A leucine, the last of three in a row, presented both its side chain and its backbone to an antibody Fv. It lay in a loop of the target, a calcium-mediated lectin domain-containing protein from Pseudomonas, beside strands bearing aromatic and aliphatic residues.

Target sequence: MSEHSGLLLSNGYLAVGIGNSFFVSEDLTVIHTSQLLRIEAPGTGNSAGKFIITVNNPGNGGTAIPVGPGNPSQLTYERYGYPTRHAGSGSITFVWDPTRKTLDATFEAVLVPVAQYPAVKLTDGAIRYFE

Starting Fv: VH: QVQLVQSGAEVKKPGASVKVSCKASGYTFTDNNAHWVRQAPGQGLEWMGYIYFDDGDTKYAQNFQDRVTMTRDTSISTAYMELSRLRSDDTAVYYCARLIRKKGEKRRKLYWGQGTTVTVSS VL: DIVMSQSPSSLSASVGDRVTITCKSSQSFGGTFESELFLAWYQQKPGKSPKLLIYWMFLLYSGVPDRFSGSGSGTDFTLTISSLQPEDFATYYCQQQYSGGTFGQGTKLEIK

Predicted structure:
Amino acid sequence: MSEHSGLLLSNGYLAVGIGNSFFVSEDLTVIHTSQLLRIEAPGTGNSAGKFIITVNNPGNGGTAIPVGPGNPSQLTYERYGYPTRHAGSGSITFVWDPTRKTLDATFEAVLVPVAQYPAVKLTDGAIRYFE
Amino acid sequence: QVQLVQSGAEVKKPGASVKVSCKASGYTFTDNNAHWVRQAPGQGLEWMGYIYFDDGDTKYAQNFQDRVTMTRDTSISTAYMELSRLRSDDTAVYYCARLIRKKGEKRRKLYWGQGTTVTVSS
Amino acid sequence: DIVMSQSPSSLSASVGDRVTITCKSSQSFGGTFESELFLAWYQQKPGKSPKLLIYWMFLLYSGVPDRFSGSGSGTDFTLTISSLQPEDFATYYCQQQYSGGTFGQGTKLEIK
């Protein structure tokens, strides 16, 4: 039996701890091809900004994939009026079901400092997506 | 715009069954799920279960597992809840609550039906 | 099923007061960060269907005034009204959305 939380307002979400705060997106865009998994997650309500996570040559997943420069996965955080933030390290583990077109993922990362903005930990990231 | 219209009030005897309908009007897209919630007179809200419209999958609250059946007809955007072996303590207002996305919109919104009063008495 | 317990069962307050209502779950929601967020708050006025206020533990539903806020961690969750208004007279329910959708028993808020 599916463990849908009953009152999901969209077909998916991204939730993550960002520093000492919460970020939630309900407006996911997920593209999965043989060459690219791309997840765009603009924040909902009080969650400012947008996360973009990519995985090159993703397959259907199942194992942890490193995030950051030189790795198969990149993660960025964009917020209007602020410099774009990039993960310098981290990990994503996902499962893609090509029949149901569902995505389940967990992730963590560290955003590299930029200008006056210190490093930020992204903790306990979770993604659920279904069409 | 979107309205959830439930079937009318019912008076039933103990041991009977009741089937309540919940029809969404005002659009054609049925990417949604339906929850059923009841409220006995003077009491709080009691969750009965939900059904997904896309595959018909259900989850029922334990107290109703052996007596409730939830179904849907996607062609008319209607959810159904049937409760069998009625008892006097099943007297309540039965609500449907549906998360519905209208065609062309990104987000679902939560809509409640007007409620259906079911009275179980001998 | 997960049992949700609200406190207080009822309370009276004056316009402009800060009000808090708590909800406790009988068990943790799987012990993951995101599962702690599967909580909603509803307002219900006599003779009317419930109205969603907060979902994802802290997100305001569309059209809900920002005097309402939600917070929590672990098994403990709180709805706060920062400056009570006359239209806030109602009964409030929490609902866990982690496994099924059980409601708390309700908290009746009366405005003096």

All structures and binding changes were computed by a model, and none was measured. The prefixes H: and L: mark the antibody's heavy and light chains, each numbered sequentially; unprefixed residues belong to the target. Each candidate was made from the baseline, the best design up to that point.

## Candidate 1: CDR-L1

L:Phe38→Arg replaced a ring that only grazed Tyr13. The edit was predicted to boost binding greatly and entered the baseline. The arginine hydrogen-bonded to the Leu7 backbone, while the heavy chain gained contacts with His4 and several hydrogen bonds elsewhere disappeared. A long, positively charged side chain probably suited these polar surroundings better than a ring.

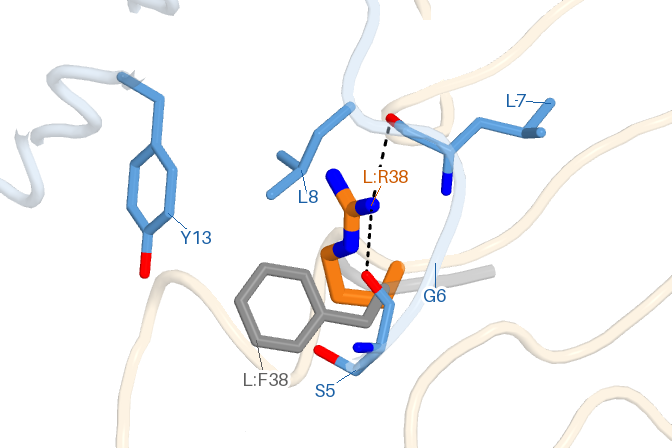
L:Phe38→Arg is shown near Leu7 and Tyr13, with the old side chain gray, the new one orange and target residues blue. In every panel, a dashed line is a polar contact in that particular model; only those that persist from model to model count as bonds in the text.

## Candidate 2: Three loops

In H:Tyr52→Asn/H:Arg108→Leu/L:Phe58→His, the tyrosine had rested on His4, the arginine had hydrogen-bonded along Leu8 to Asn11, and the phenylalanine had covered Phe22, Phe23 and Val24. By the score, this candidate was far inferior. It could not be placed reliably on the target, leaving the cause unresolved.

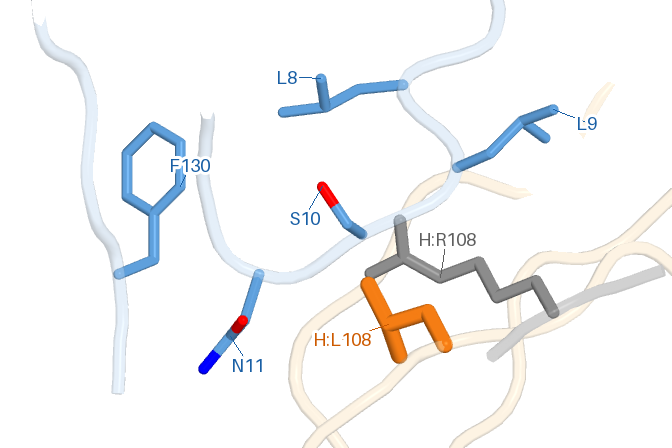
H:Arg108→Leu is shown beside Leu8, Leu9, Ser10 and Asn11.

## Candidate 3: CDR-H3 and CDR-L1

H:Leu99→Ser/L:Glu34→Trp changed a leucine touching Leu7 and a glutamate lying against Tyr13 and Ala126. The pair was predicted to diminish binding sharply. No dependable complex emerged, so lost hydrophobic contact and crowding by tryptophan remained conjectures.

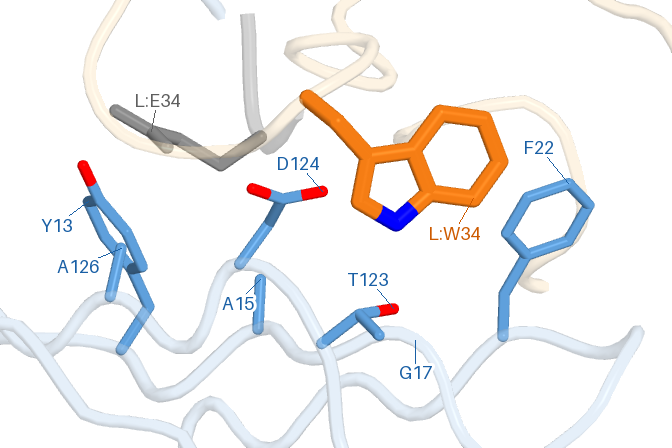
L:Glu34→Trp is overlaid on the baseline pose near Tyr13 and Ala126.

## Candidate 4: Around the leucine loop

H:Asn32→Arg/H:Arg108→Tyr/L:Gln97→Tyr altered a CDR-H1 asparagine without lasting contacts, the arginine bonded along Leu8 to Asn11, and a CDR-L3 glutamine touching Gly6 and Leu7. Far superior by the score, it became the baseline.

H:Arg32 took over the hydrogen bonds to Asn11 and the backbones of Leu8 and Ser10. H:Tyr108 kept the backbone pairing and packing with Leu9, L:Tyr97 lay against Leu7, and H:Asn33 and H:His35 bonded to the Gly6 backbone. Arginine may have served the loop's polar groups from its new position while rings covered the leucines, although no edit could be credited alone.

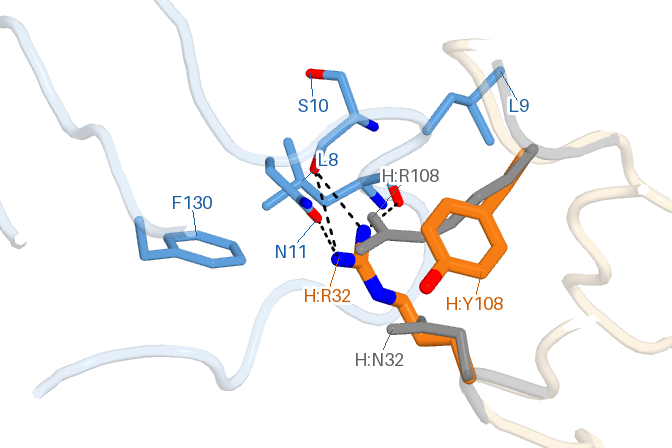
H:Arg108→Tyr and H:Asn32→Arg appear with Leu8 through Asn11.

## Candidate 5: Beside Tyr13

L:Glu34→Tyr exchanged the acid against Tyr13 and Ala126 for an aromatic ring. The result was inferior by the score. Tyrosine touched the same residues, so the contacts did not explain the decline.

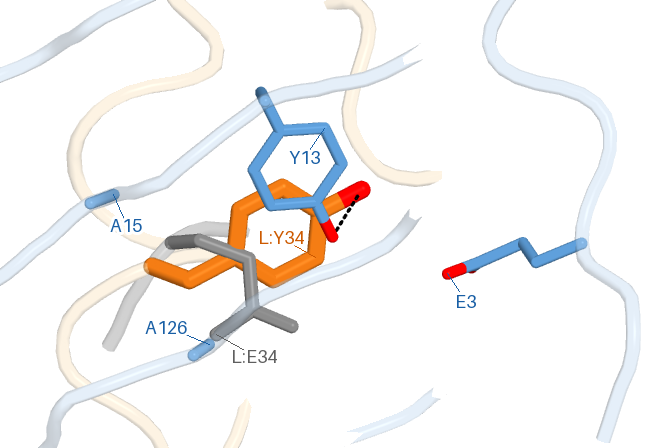
L:Glu34→Tyr appears with Tyr13, Ala15 and Ala126.

## Candidate 6: Arginine and lysine

Before L:Arg38→Lys, the baseline's arginine was hydrogen-bonded to Ser5 and Tyr13. Predicted binding was essentially unchanged, and arginine stayed. Lysine scarcely reached either partner, while H:Asp57 gained a bond to His4. Positive charge may have mattered more here than any particular hydrogen bond.

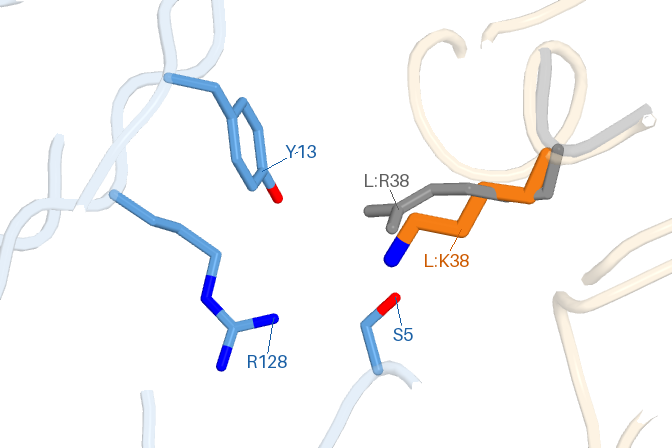
L:Arg38→Lys is drawn with Ser5, Tyr13 and Arg128.

## Candidate 7: Across the site

H:Asp57→Leu/L:Leu60→Thr/L:Tyr97→Lys replaced residues that, respectively, brushed His4, bonded through the backbone to Asn46, and leaned on Leu7. Together the edits were predicted to diminish binding greatly. Each new residue held or extended its local contacts, but H:Arg32 lost its bonds to Leu8, Ser10 and Asn11. That indirect loss was a plausible cause.

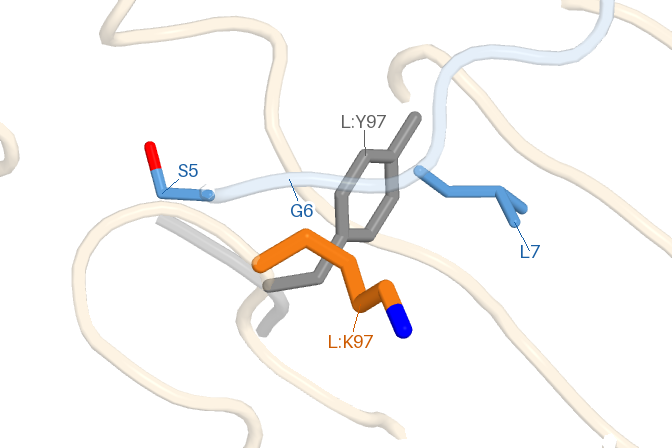
L:Tyr97→Lys is shown beside Ser5, Gly6 and Leu7.

## Candidate 8: CDR-L2

L:Trp56→Glu/L:Leu59→Tyr removed an indole that covered Tyr13, Ala15 and Val24 and hydrogen-bonded to Glu26, along with a leucine against Val24 and Thr44. The candidate proved far inferior by the score, and its placement was uncertain. Glutamate would be expected to sacrifice nonpolar packing and repel Glu26, though the tyrosine could also have contributed.

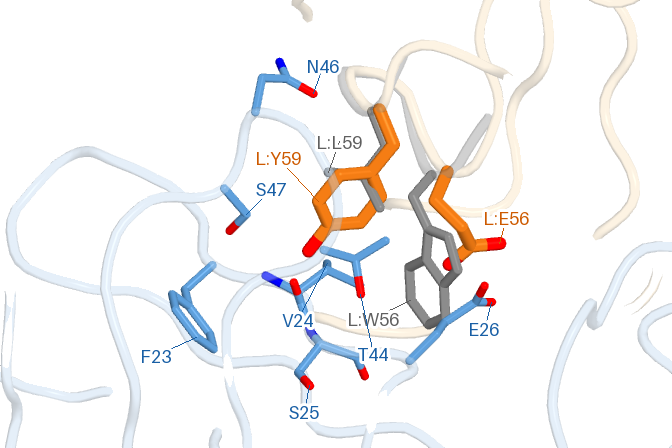
L:Leu59→Tyr and L:Trp56→Glu are overlaid on the baseline pose near Val24, Glu26 and Thr44.

## Candidate 9: Three aromatic rings

In H:Tyr50→Phe/H:Tyr108→Arg/L:Phe58→Met, the first ring had touched Gly6 and bonded to the His4 backbone, the second had met Leu9, and the third had spanned Phe22 to Val24 and Ser47. The combination was predicted to diminish binding severely. Without a trustworthy pose, the loss could not be traced to particular contacts.

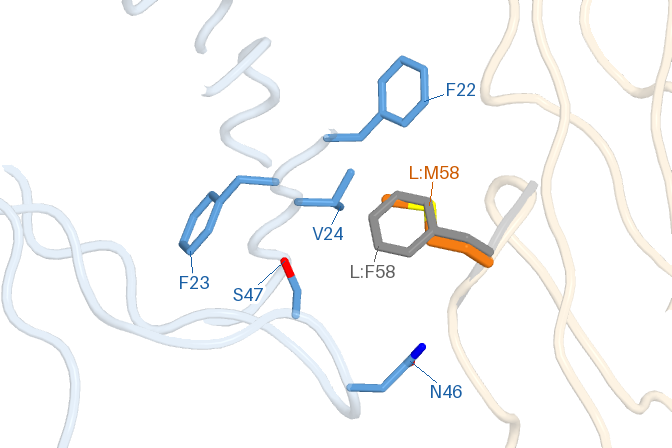
L:Phe58→Met is superimposed on the baseline pose beside Phe22, Phe23 and Val24.

## Candidate 10: Facing Phe22

L:Leu37→Phe enlarged a CDR-L1 side chain resting on Phe22. By the score it was inferior to the baseline. The ring still met Phe22, but L:Phe33 lost Val16 and Gly17, and L:Phe58 lost Ser47, suggesting that the added bulk displaced its neighbours.

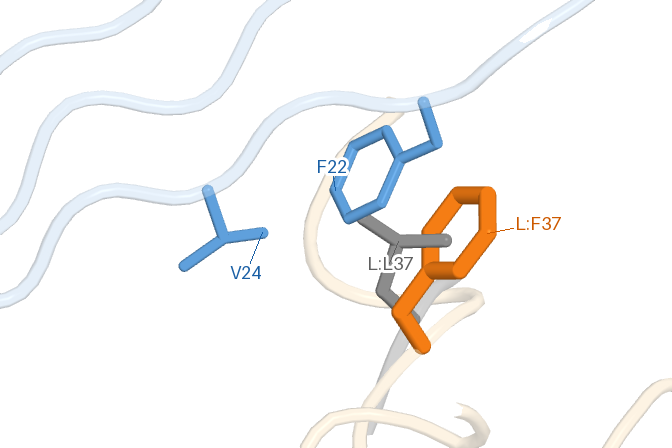
L:Leu37→Phe appears with Phe22 and Val24.

## Candidate 11: Facing Leu9

L:Tyr61→Gln replaced a CDR-L2 ring lying against Leu9 and was predicted to diminish binding. Glutamine found no stable partner, and packing by L:Tyr55 on Glu26 and L:Phe58 on Ser47 also lapsed. A flexible amide was probably a poorer cover for leucine than a broad ring.

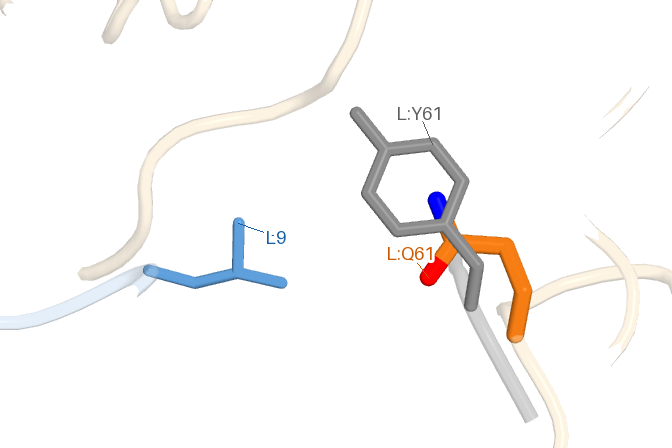
L:Tyr61→Gln is drawn beside Leu9.

## Candidate 12: CDR-H1 and CDR-L2

H:Arg32→Leu/L:Phe58→Met changed the arginine bonded to Leu8, Ser10 and Asn11 and the ring over Phe22 to Val24. This pair was far inferior by the score. Leucine, whose side chain cannot donate hydrogen bonds, merely grazed Leu8. Methionine kept Phe22 and Val24 but missed Phe23 and Ser47. Either loss could have mattered.

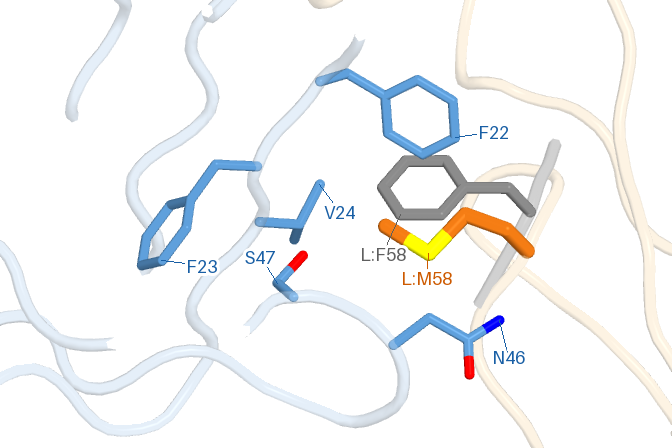
L:Phe58→Met is shown with Phe22, Phe23, Val24 and Ser47.

## Candidate 13: CDR-H2 and CDR-L1

H:Tyr50→Arg/L:Glu34→Trp replaced the tyrosine at His4 and Gly6 and the glutamate at Tyr13 and Ala126. The edits were predicted to diminish binding steeply. The new arginine made no persistent contact, tryptophan retained only Ala126, and H:Arg32 released Asn11. Neither replacement seemed to fit its predecessor's place.

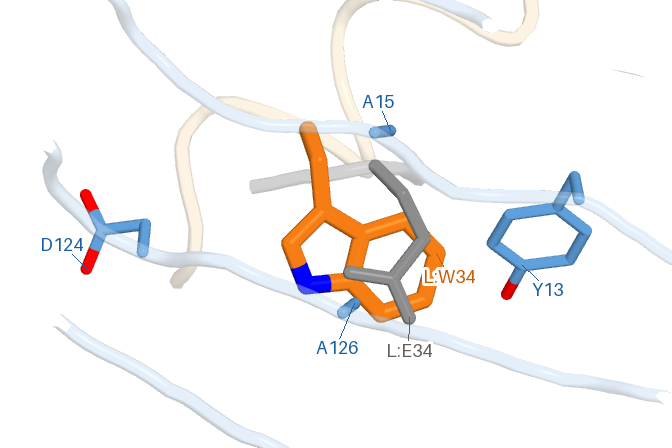
L:Glu34→Trp appears near Tyr13, Asp124 and Ala126.

## Candidate 14: Branched side chains

H:Leu99→Val/L:Phe33→Ile trimmed a CDR-H3 residue touching Leu7 and Leu9 and a CDR-L1 residue touching Val16, Gly17, Phe22 and Asp124. The candidate was superior by the score, and both edits were carried forward.

Valine kept Leu9, while isoleucine kept all but Gly17 and bonded through its backbone to Asp124. Next to it, L:Glu34 formed a salt bridge with Arg128, and elsewhere H:Arg32 settled against Leu8. The smaller hydrophobic residues may have let the loops seat more closely, but their effects were not separated.

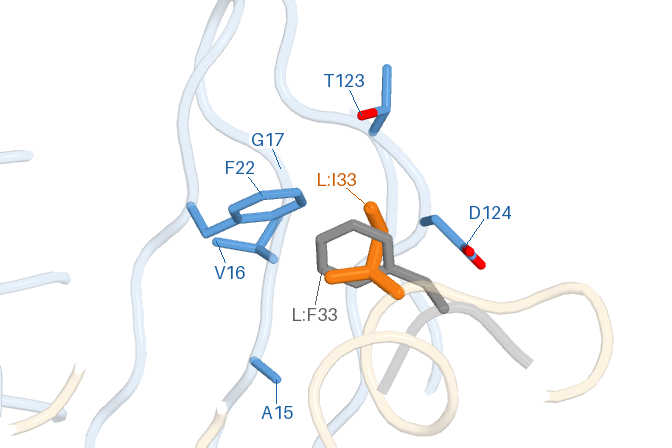
L:Phe33→Ile is shown among Val16, Gly17, Phe22 and Asp124.

## Candidate 15: A pair in CDR-L1

L:Ile33→Gln/L:Arg38→Pro exchanged the isoleucine on Val16, Phe22 and Asp124 and the arginine bonded to Ser5 and Tyr13. It was predicted to diminish binding greatly. Glutamine retained only Asp124, proline touched His4, and the salt bridge to Arg128 vanished. Lost nonpolar contact, lost charge and proline's backbone constraint were all possible causes.

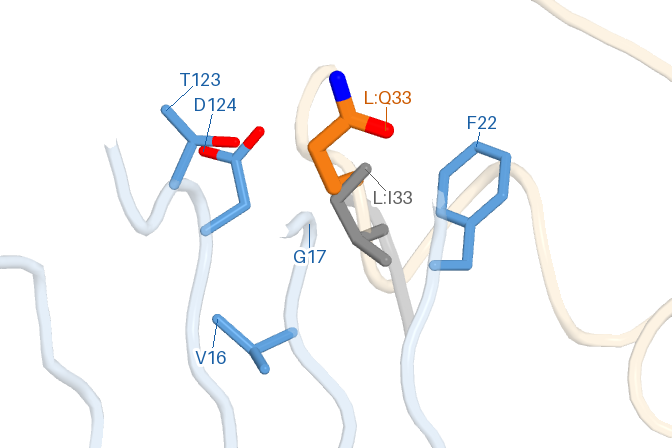
L:Ile33→Gln is drawn with Val16, Phe22 and Asp124.

## Candidate 16: Changes of charge

In H:Arg107→Lys/H:Tyr108→Asp/L:Arg38→Phe, the original residues had, in turn, formed salt bridges with Glu26 and Asp27, covered Leu9 and Ser10, and bonded to Ser5 and Tyr13. By the score, the result was far inferior. Lysine and phenylalanine made only glancing contact, aspartate kept Leu9, and H:Arg32 lost Leu8 and Asn11. A positive charge alone apparently did not secure the salt bridges in this setting.

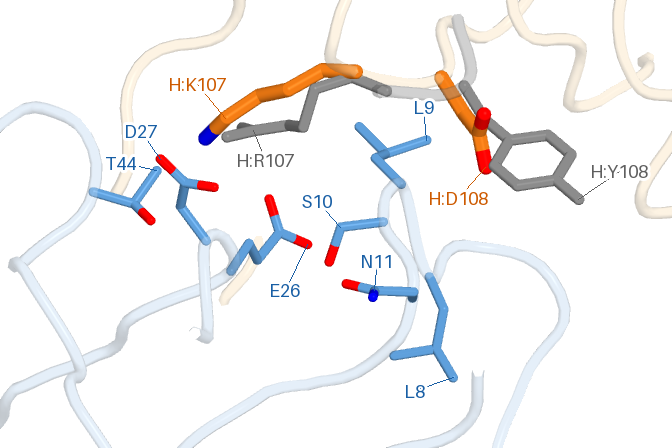
H:Tyr108→Asp and H:Arg107→Lys appear with Leu9, Ser10, Glu26 and Asp27.

## The resulting interface

Candidate 14 was the best overall, far superior to the start by the score. It carried H:Asn32→Arg/H:Leu99→Val/H:Arg108→Tyr and L:Phe33→Ile/L:Phe38→Arg/L:Gln97→Tyr, and its interface was predicted with confidence.

Final Fv: VH: QVQLVQSGAEVKKPGASVKVSCKASGYTFTDRNAHWVRQAPGQGLEWMGYIYFDDGDTKYAQNFQDRVTMTRDTSISTAYMELSRLRSDDTAVYYCARVIRKKGEKRYKLYWGQGTTVTVSS VL: DIVMSQSPSSLSASVGDRVTITCKSSQSFGGTIESELRLAWYQQKPGKSPKLLIYWMFLLYSGVPDRFSGSGSGTDFTLTISSLQPEDFATYYCQQYYSGGTFGQGTKLEIK

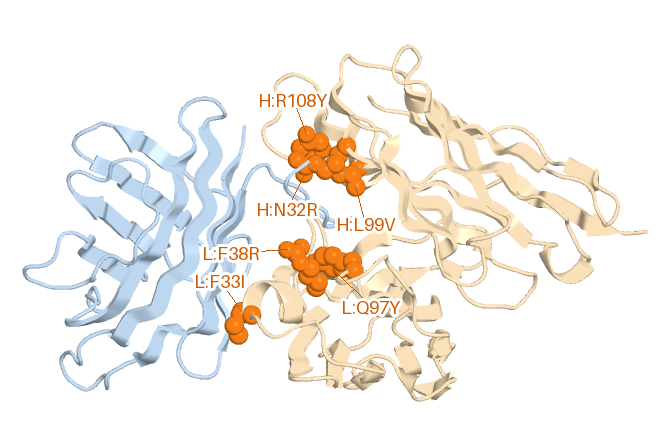
The whole complex shows the target in pale blue and the binder in pale orange, with side chains that differ from the start as orange spheres.

Along the loop from His4 to Asn11, the predictions favored hydrogen-bond donors for the target's backbone, notably H:Arg32 and H:Tyr50, with aromatic cover for the leucines from H:Tyr108, L:Tyr61 and L:Tyr97. Over the strands, they favored the rings of L:Trp56 and L:Phe58 alongside the aliphatic L:Ile33 and L:Leu37. The preferred charges were L:Glu34 opposite Arg128, H:Arg107 opposite Glu26 and Asp27, and either arginine or lysine at L:38.

Single edits argued against phenylalanine at L:37 or L:38, tyrosine at L:34, and glutamine at L:61. Combined edits suggested, less directly, avoiding polar replacements over the hydrophobic strands and any change that loosened the modelled hold of H:Arg32 on the leucine loop.